The target is the cell division protein ZapC from Enterobacterales.

Target sequence: MNLKPDDCWQWHYDSEHDSVMLDFNDGSSFTSQFPSKMLIPDAFSSHPFCVEDATLFEQFAESCHQAPLDETQSRQLIINGLIAYRFLKPQMPKSWHFITRRQAIQPEVGEMVLTELTSNNEQALLMVVETNQQASLCVVAQPELLLNSGKSLYLGDAIKIMNDRLAAWQPEHVLVLEKVG

Starting binder: QSEEEVEEIHERLPELLEKGASVEDIYQFAKSHDDKELMLELLNDMRVFYADQGNEDQLAQVEILIILLQ

In silico complex, binder last:
Amino acid sequence: MNLKPDDCWQWHYDSEHDSVMLDFNDGSSFTSQFPSKMLIPDAFSSHPFCVEDATLFEQFAESCHQAPLDETQSRQLIINGLIAYRFLKPQMPKSWHFITRRQAIQPEVGEMVLTELTSNNEQALLMVVETNQQASLCVVAQPELLLNSGKSLYLGDAIKIMNDRLAAWQPEHVLVLEKVG
Amino acid sequence: QSEEEVEEIHERLPELLEKGASVEDIYQFAKSHDDKELMLELLNDMRVFYADQGNEDQLAQVEILIILLQ
């Protein structure tokens, strides 16, 4: 990963893009993908890139290193994951799309996990950005997740899901799965 | 048609609740449909949502509606 967290980085809201932006110390910026209606009021102010942000950045980067993501995809997932953690309004779970497992796992922040659609038994890879005993806020860790309704989520989009819809993921596990696009 | 309407409502639910739709309104809509299992999934998602927010009044309402639907 060629980006290294820096205490000179800054979050701000850009009214022309209607988006939260992460400003880097070389003058470039990353534009988030979340609509402003999904954002808490605090998202519309400027904020320093704090120690907690840097810690999560490095946790997410390590997980992306082990996943089938290129550098551009990893950057997108990491930064939108930070935005989801810090600036999204509470999300309602979308649990009915996914197969309920007999035993819930308790995932950790930064963990890559699998979920499985009831409609076609296809698996999807997610990264956990926030979790409690019942549910996890995740970001989609693959190019596309086609939901039962026919609506798609894309890399970095947020979804909240009950933990009993999640399964552990292993890098070798990816080698044995057939991905159907 | 009712399954598409339930899925649409579930996807829009946080927005609708912020705009003032009541838990009772959603329950009456669900009661008019013949897909009890999908409605229980919706109510359970709502239960988790209100629990995470610490909204005890709405959580209590949702828990009552789950009992009534069963």

Every structure and binding outcome here comes from computation, not experiment.

## Variant 1: L38E, F49T, D52Q

In the binder's third helix, Leu38 grazes ZapC's Trp96, Phe49 rests on its Pro90, Gln91 and Met92, and Asp52 bonds with its Asn132 and Lys160. If all three are substituted, is binding predicted to drop?

Yes, sharply, and no reliable pose emerges. Losing an aromatic ring and a salt bridge could both matter, but their effects cannot be separated.

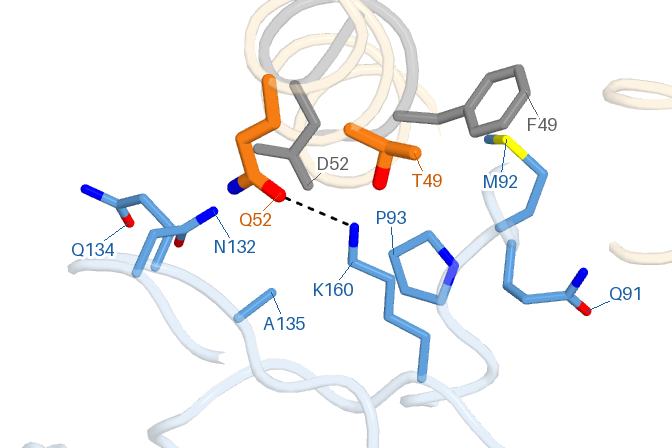
F49T and D52Q near ZapC's Met92, Asn132 and Lys160, with old side chains gray, new ones orange and target residues blue. Each close-up shows one of several predicted models, with close polar atoms joined by dashes; the text counts only contacts that most of the models share.

## Variant 2: E41M

The binder's Glu41, in helix 3, forms a salt bridge with ZapC's Arg165. Does methionine make a better binder?

Yes, a far better one in the prediction, and it becomes the baseline. Met41 lies against the target's Ser95 and Trp96, while binder Val48 gains contact with Ala135 and Met162. A nonpolar chain probably suits this spot better than an exposed charge pair.

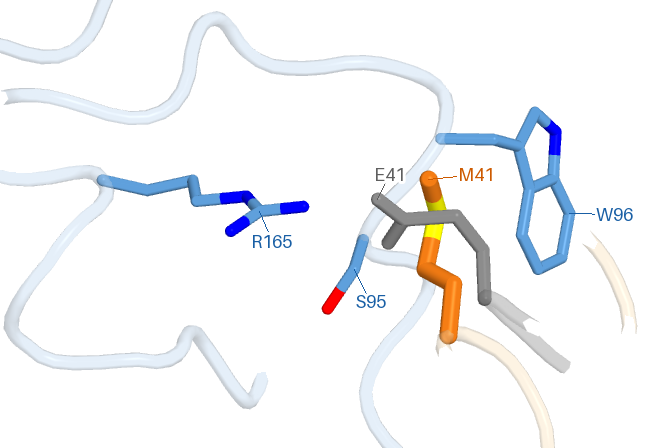
E41M beside ZapC's Ser95, Trp96 and Arg165.

## Variant 3: D45R, V48I, F49L

Along helix 3, Asp45 hydrogen-bonds to ZapC's Ser95, Val48 touches its Pro93, Ala135 and Met162, and Phe49 covers its Pro90 to Met92. Is substituting all three harmful or helpful?

Very harmful, the prediction suggests, with no dependable pose. Arginine cannot accept hydrogen bonds as aspartate does, though the other substitutions may share the blame.

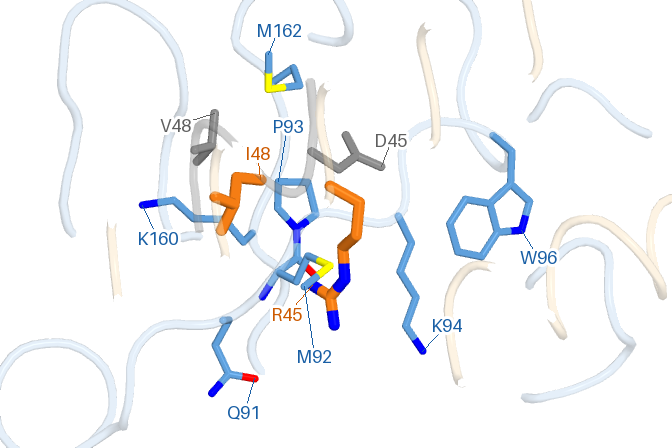
D45R and V48I laid onto the baseline's pose, near ZapC's Pro93 and Met162.

## Variant 4: E3F

Early in helix 1, the baseline's Glu3 hydrogen-bonds to ZapC's Trp96 and touches its Ser149. Is phenylalanine worth trying?

Probably not; binding is predicted to fall. Phe3 finds no stable partner, and binder His10 loses its contacts with the target's Met92 and Pro93. A hydrogen bond seems to be surrendered for nothing.

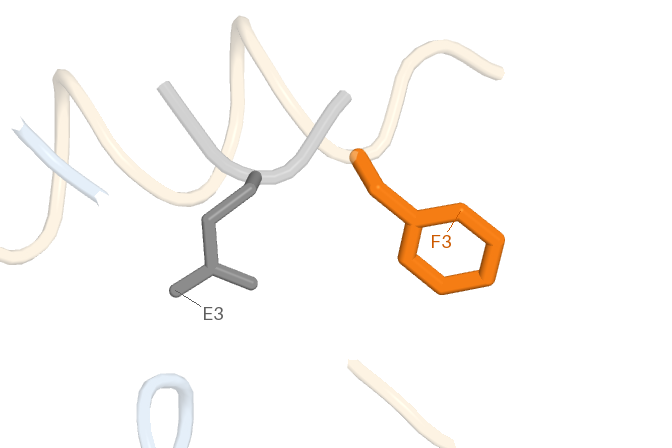
E3F with the old binder laid onto the new pose, and no target residue near enough to draw.

## Variant 5: V6N, L42R, D45S

The binder's Val6 and Leu42 both lean on ZapC's Trp96, and Asp45 bonds to its Ser95. What is the verdict on these substitutions?

Strongly detrimental to predicted binding, leaving no credible pose. Polar groups likely make poor neighbours for the tryptophan ring, and the carboxylate at 45 disappears too.

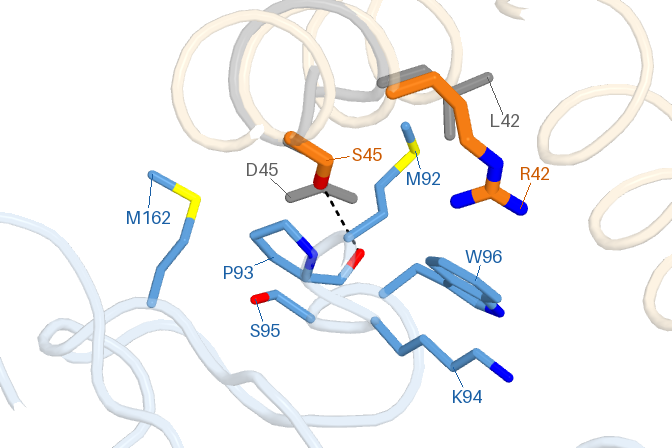
D45S and L42R near ZapC's Ser95 and Trp96.

## Variant 6: E3F, L16M, L17M

In helix 1, Glu3 contacts ZapC's Trp96 and Ser149, while Leu16 and Leu17 have no lasting target contact. With all three substituted, is binding predicted to drop?

No, it is predicted to rise, making this the baseline. Phe3 now nestles against the target's Trp96, Ser119 and Asn148. Since E3F alone fared worse, the methionines may help position the helix, but neither holds a target contact that would explain how.

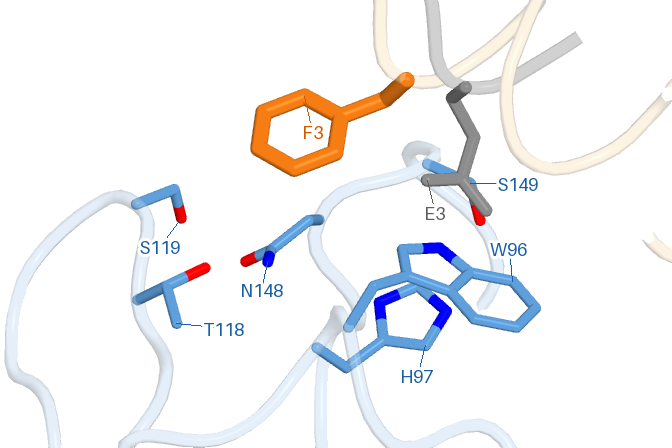
E3F among ZapC's Trp96, Ser119 and Asn148.

## Variant 7: E11D

The baseline's Glu11, in helix 1, has no persistent partner on ZapC. Does the shorter aspartate make a better binder?

No, it is predicted to be worse. Asp11 only brushes the target's Lys94. Elsewhere, binder Glu7 gains a salt bridge to Lys94, and Asp52 trades the target's Pro90 for Asn132. These shifts do not clearly explain the loss; aspartate's weaker taste for helices might.

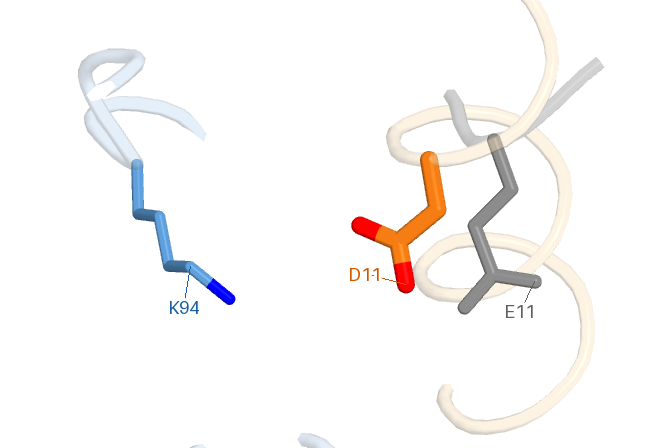
E11D near ZapC's Lys94.

## Variant 8: V6F, L42E, D45Y

The binder's Val6 and Leu42 flank ZapC's Trp96, and Asp45 sits on its Pro93 and Ser95. Are two aromatic rings and an acid harmful or helpful here?

Severely harmful in the model, which finds no trustworthy pose. Crowding, a charge beside the tryptophan and lost hydrogen bonds are all plausible causes.

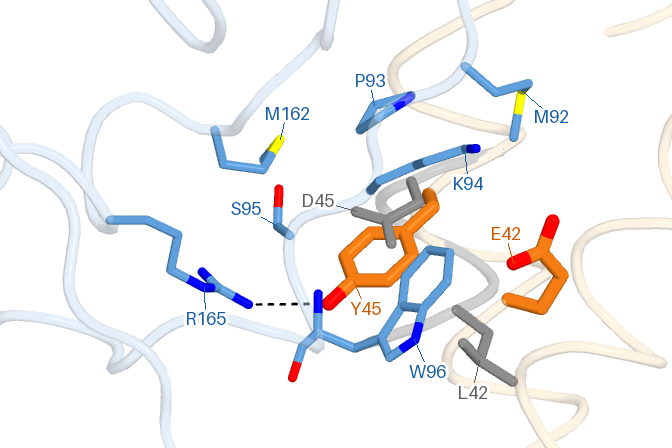
D45Y and L42E near ZapC's Pro93, Ser95 and Trp96.

## Variant 9: M41E

The binder's Met41 lies against ZapC's Ser95 and Trp96. Is a return to glutamate worthwhile?

Probably not; predicted binding falls steeply. The salt bridge to the target's Arg165 returns but apparently cannot replace the nonpolar packing, mirroring variant 2.

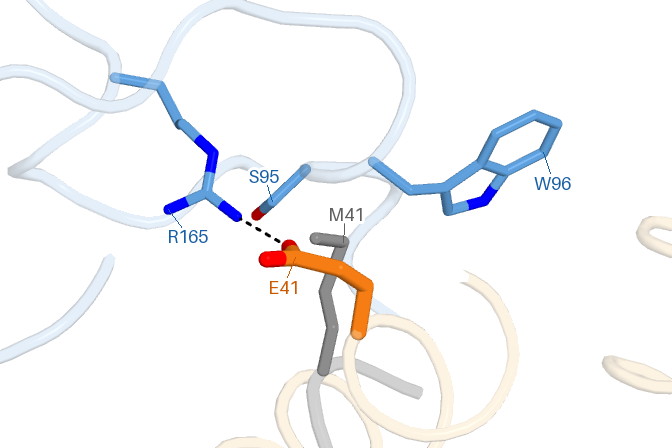
M41E beside ZapC's Ser95, Trp96 and Arg165.

## Variant 10: D45E

The binder's Asp45 touches ZapC's Pro93 and makes two hydrogen bonds to its Ser95, one through the backbone. What is the verdict on lengthening it by one carbon?

Highly detrimental, by prediction. Glu45 keeps only the backbone bond, and binder Phe3, His10 and Met41 each lose a contact, although others appear. The charge is unchanged, so reach probably matters.

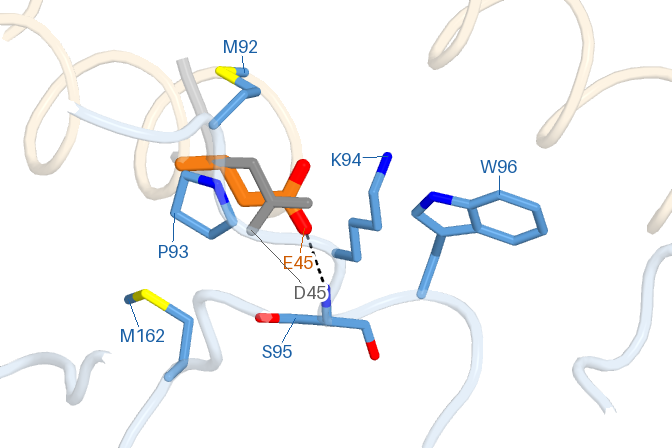
D45E near ZapC's Pro93 and Ser95.

## Variant 11: M41I

Suppose the binder's Met41, resting on ZapC's Ser95 and Trp96, becomes isoleucine. Is binding predicted to drop?

No, it stays about level, and the baseline is kept. Ile41 still touches the target's Ser95, though both it and binder His10 lose Trp96. Nonpolar character seems to count more here than exact shape.

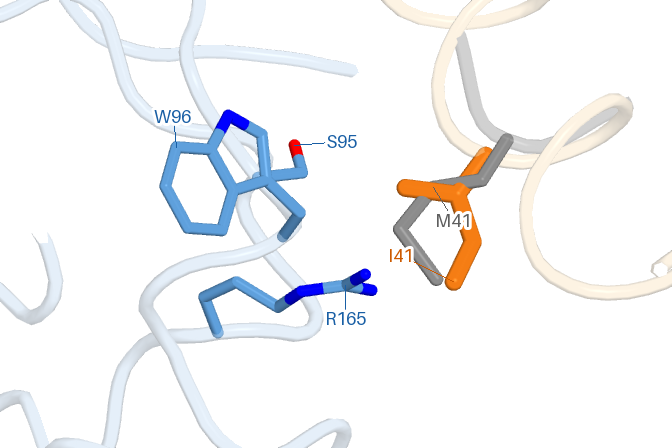
M41I beside ZapC's Ser95 and Trp96.

## Variant 12: F3I, D45A, R47E

The binder's Phe3 meets ZapC's Trp96, Ser119 and Asn148, while Asp45 and Arg47 hydrogen-bond to its Ser95 and Gln134, respectively. Do these substitutions make a better binder?

No, a far worse one in the prediction, without a convincing pose. Alanine's side chain cannot bond to Ser95, but the lost ring and reversed charge may also contribute.

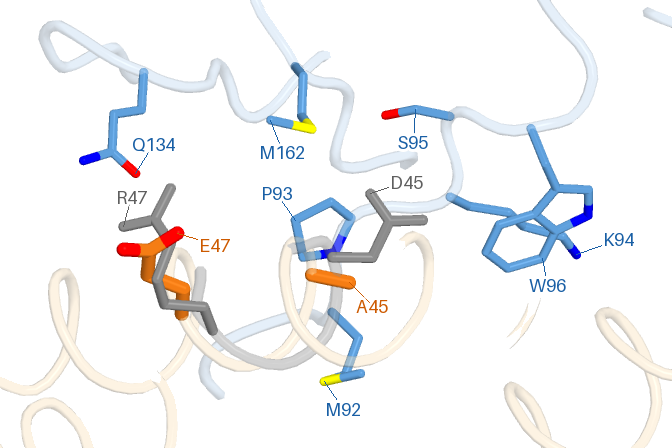
D45A and R47E near ZapC's Ser95 and Gln134.

## Variant 13: P14V

The binder's Pro14, within helix 1, sits against ZapC's Met92. Is valine harmful or helpful?

Helpful, according to the prediction, and this becomes the baseline. Val14 only skims Met92, so contacts do not explain the gain. Replacing proline restores a backbone NH, which may steady the helix.

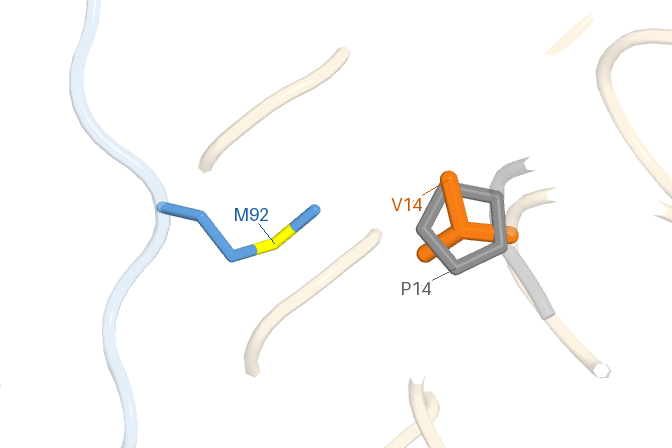
P14V next to ZapC's Met92.

## Variant 14: M46I

From helix 3, the binder's Met46 also touches ZapC's Met92. Is isoleucine worth introducing?

Not for binding; little change is expected, and the baseline stays. Ile46 keeps the contact, suggesting that either nonpolar shape serves.

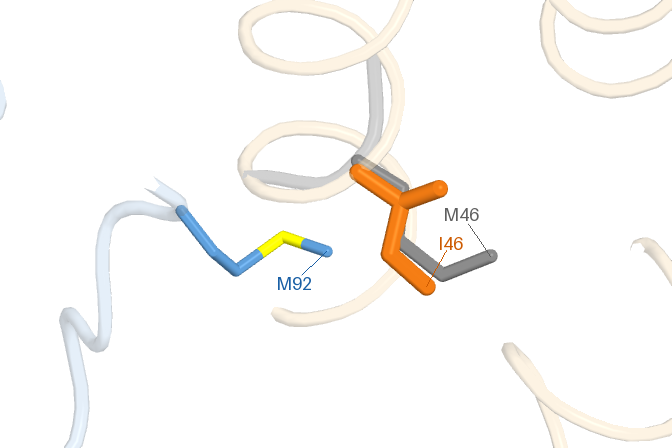
M46I next to ZapC's Met92.

## Variant 15: F3V, H10T, M41E

The binder's Phe3, His10 and Met41 all touch ZapC's Trp96, and His10 also reaches its Met92. What is the verdict on substituting them together?

Heavily detrimental to modelled binding. Val3 still meets Trp96, but Thr10 has no firm contact and Glu41 hardly reaches the target's Trp96 or Arg165. M41E was costly alone, so the other two cannot be judged.

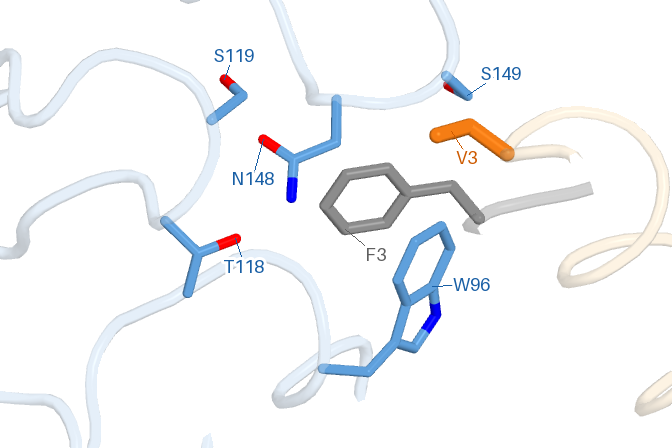
F3V near ZapC's Trp96, Asn148 and Ser149.

## Variant 16: D45T

Assume threonine replaces the binder's Asp45, the hydrogen-bond partner of ZapC's Ser95. Is binding predicted to drop?

Yes, by a lot. Thr45 makes neither bond and just grazes the target's Met92 and Pro93, while binder His10, Met41 and Leu42 each lose a contact. Aspartate appears to hold the surrounding interface in place.

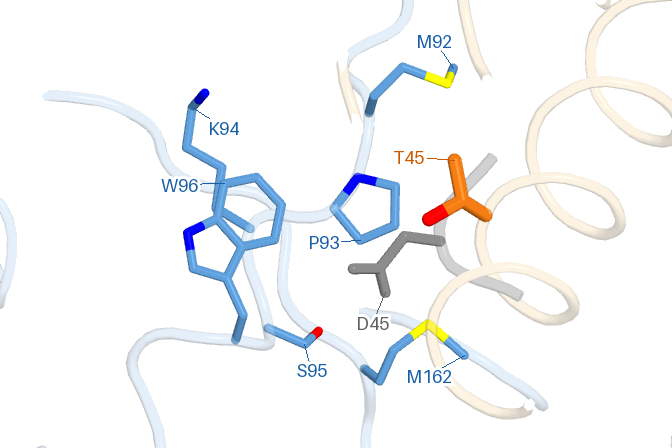
D45T near ZapC's Met92, Pro93 and Ser95.

## What ZapC asks of a binder

The best design is variant 13, carrying E3F, P14V, L16M, L17M and E41M. It has a confidently modelled interface and is predicted to bind far better than the start.

Final binder: QSFEEVEEIHERLVEMMEKGASVEDIYQFAKSHDDKELMLMLLNDMRVFYADQGNEDQLAQVEILIILLQ

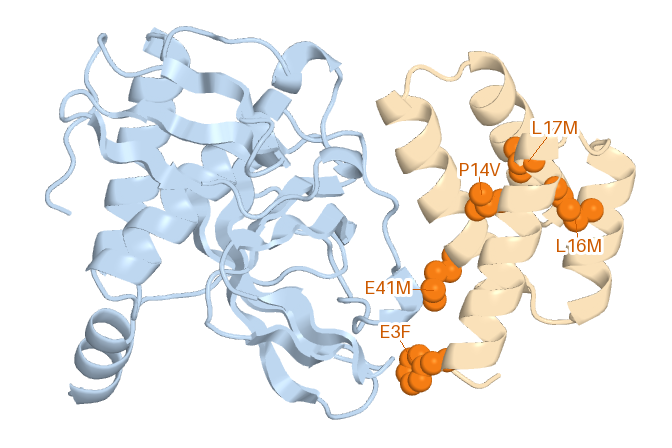
The final complex, with ZapC pale blue, the binder pale orange and substituted side chains as orange spheres.

The predictions favor helices 1 and 3 gripping ZapC from Pro90 to Trp96. Keep aspartate at binder position 45, bonded to the target's Ser95: even glutamate and threonine are predicted to weaken binding greatly. At 41, choose nonpolar methionine or isoleucine and avoid glutamate, despite its salt bridge.

Binder Phe3, Val6, Glu7, His10, Met41 and Leu42 surround the target's Trp96 in a largely nonpolar shell, though Phe3 is favored only alongside Met16 and Met17. Position 46 accepts methionine or isoleucine against the target's Met92. Binder Val48 and Phe49 supply further packing, and Arg47 and Asp52 pair with the target's Gln134 and Lys160; these four were only substituted in combinations, so keeping them is a precaution. Within helix 1, the predictions prefer valine to proline at 14 and glutamate to aspartate at 11.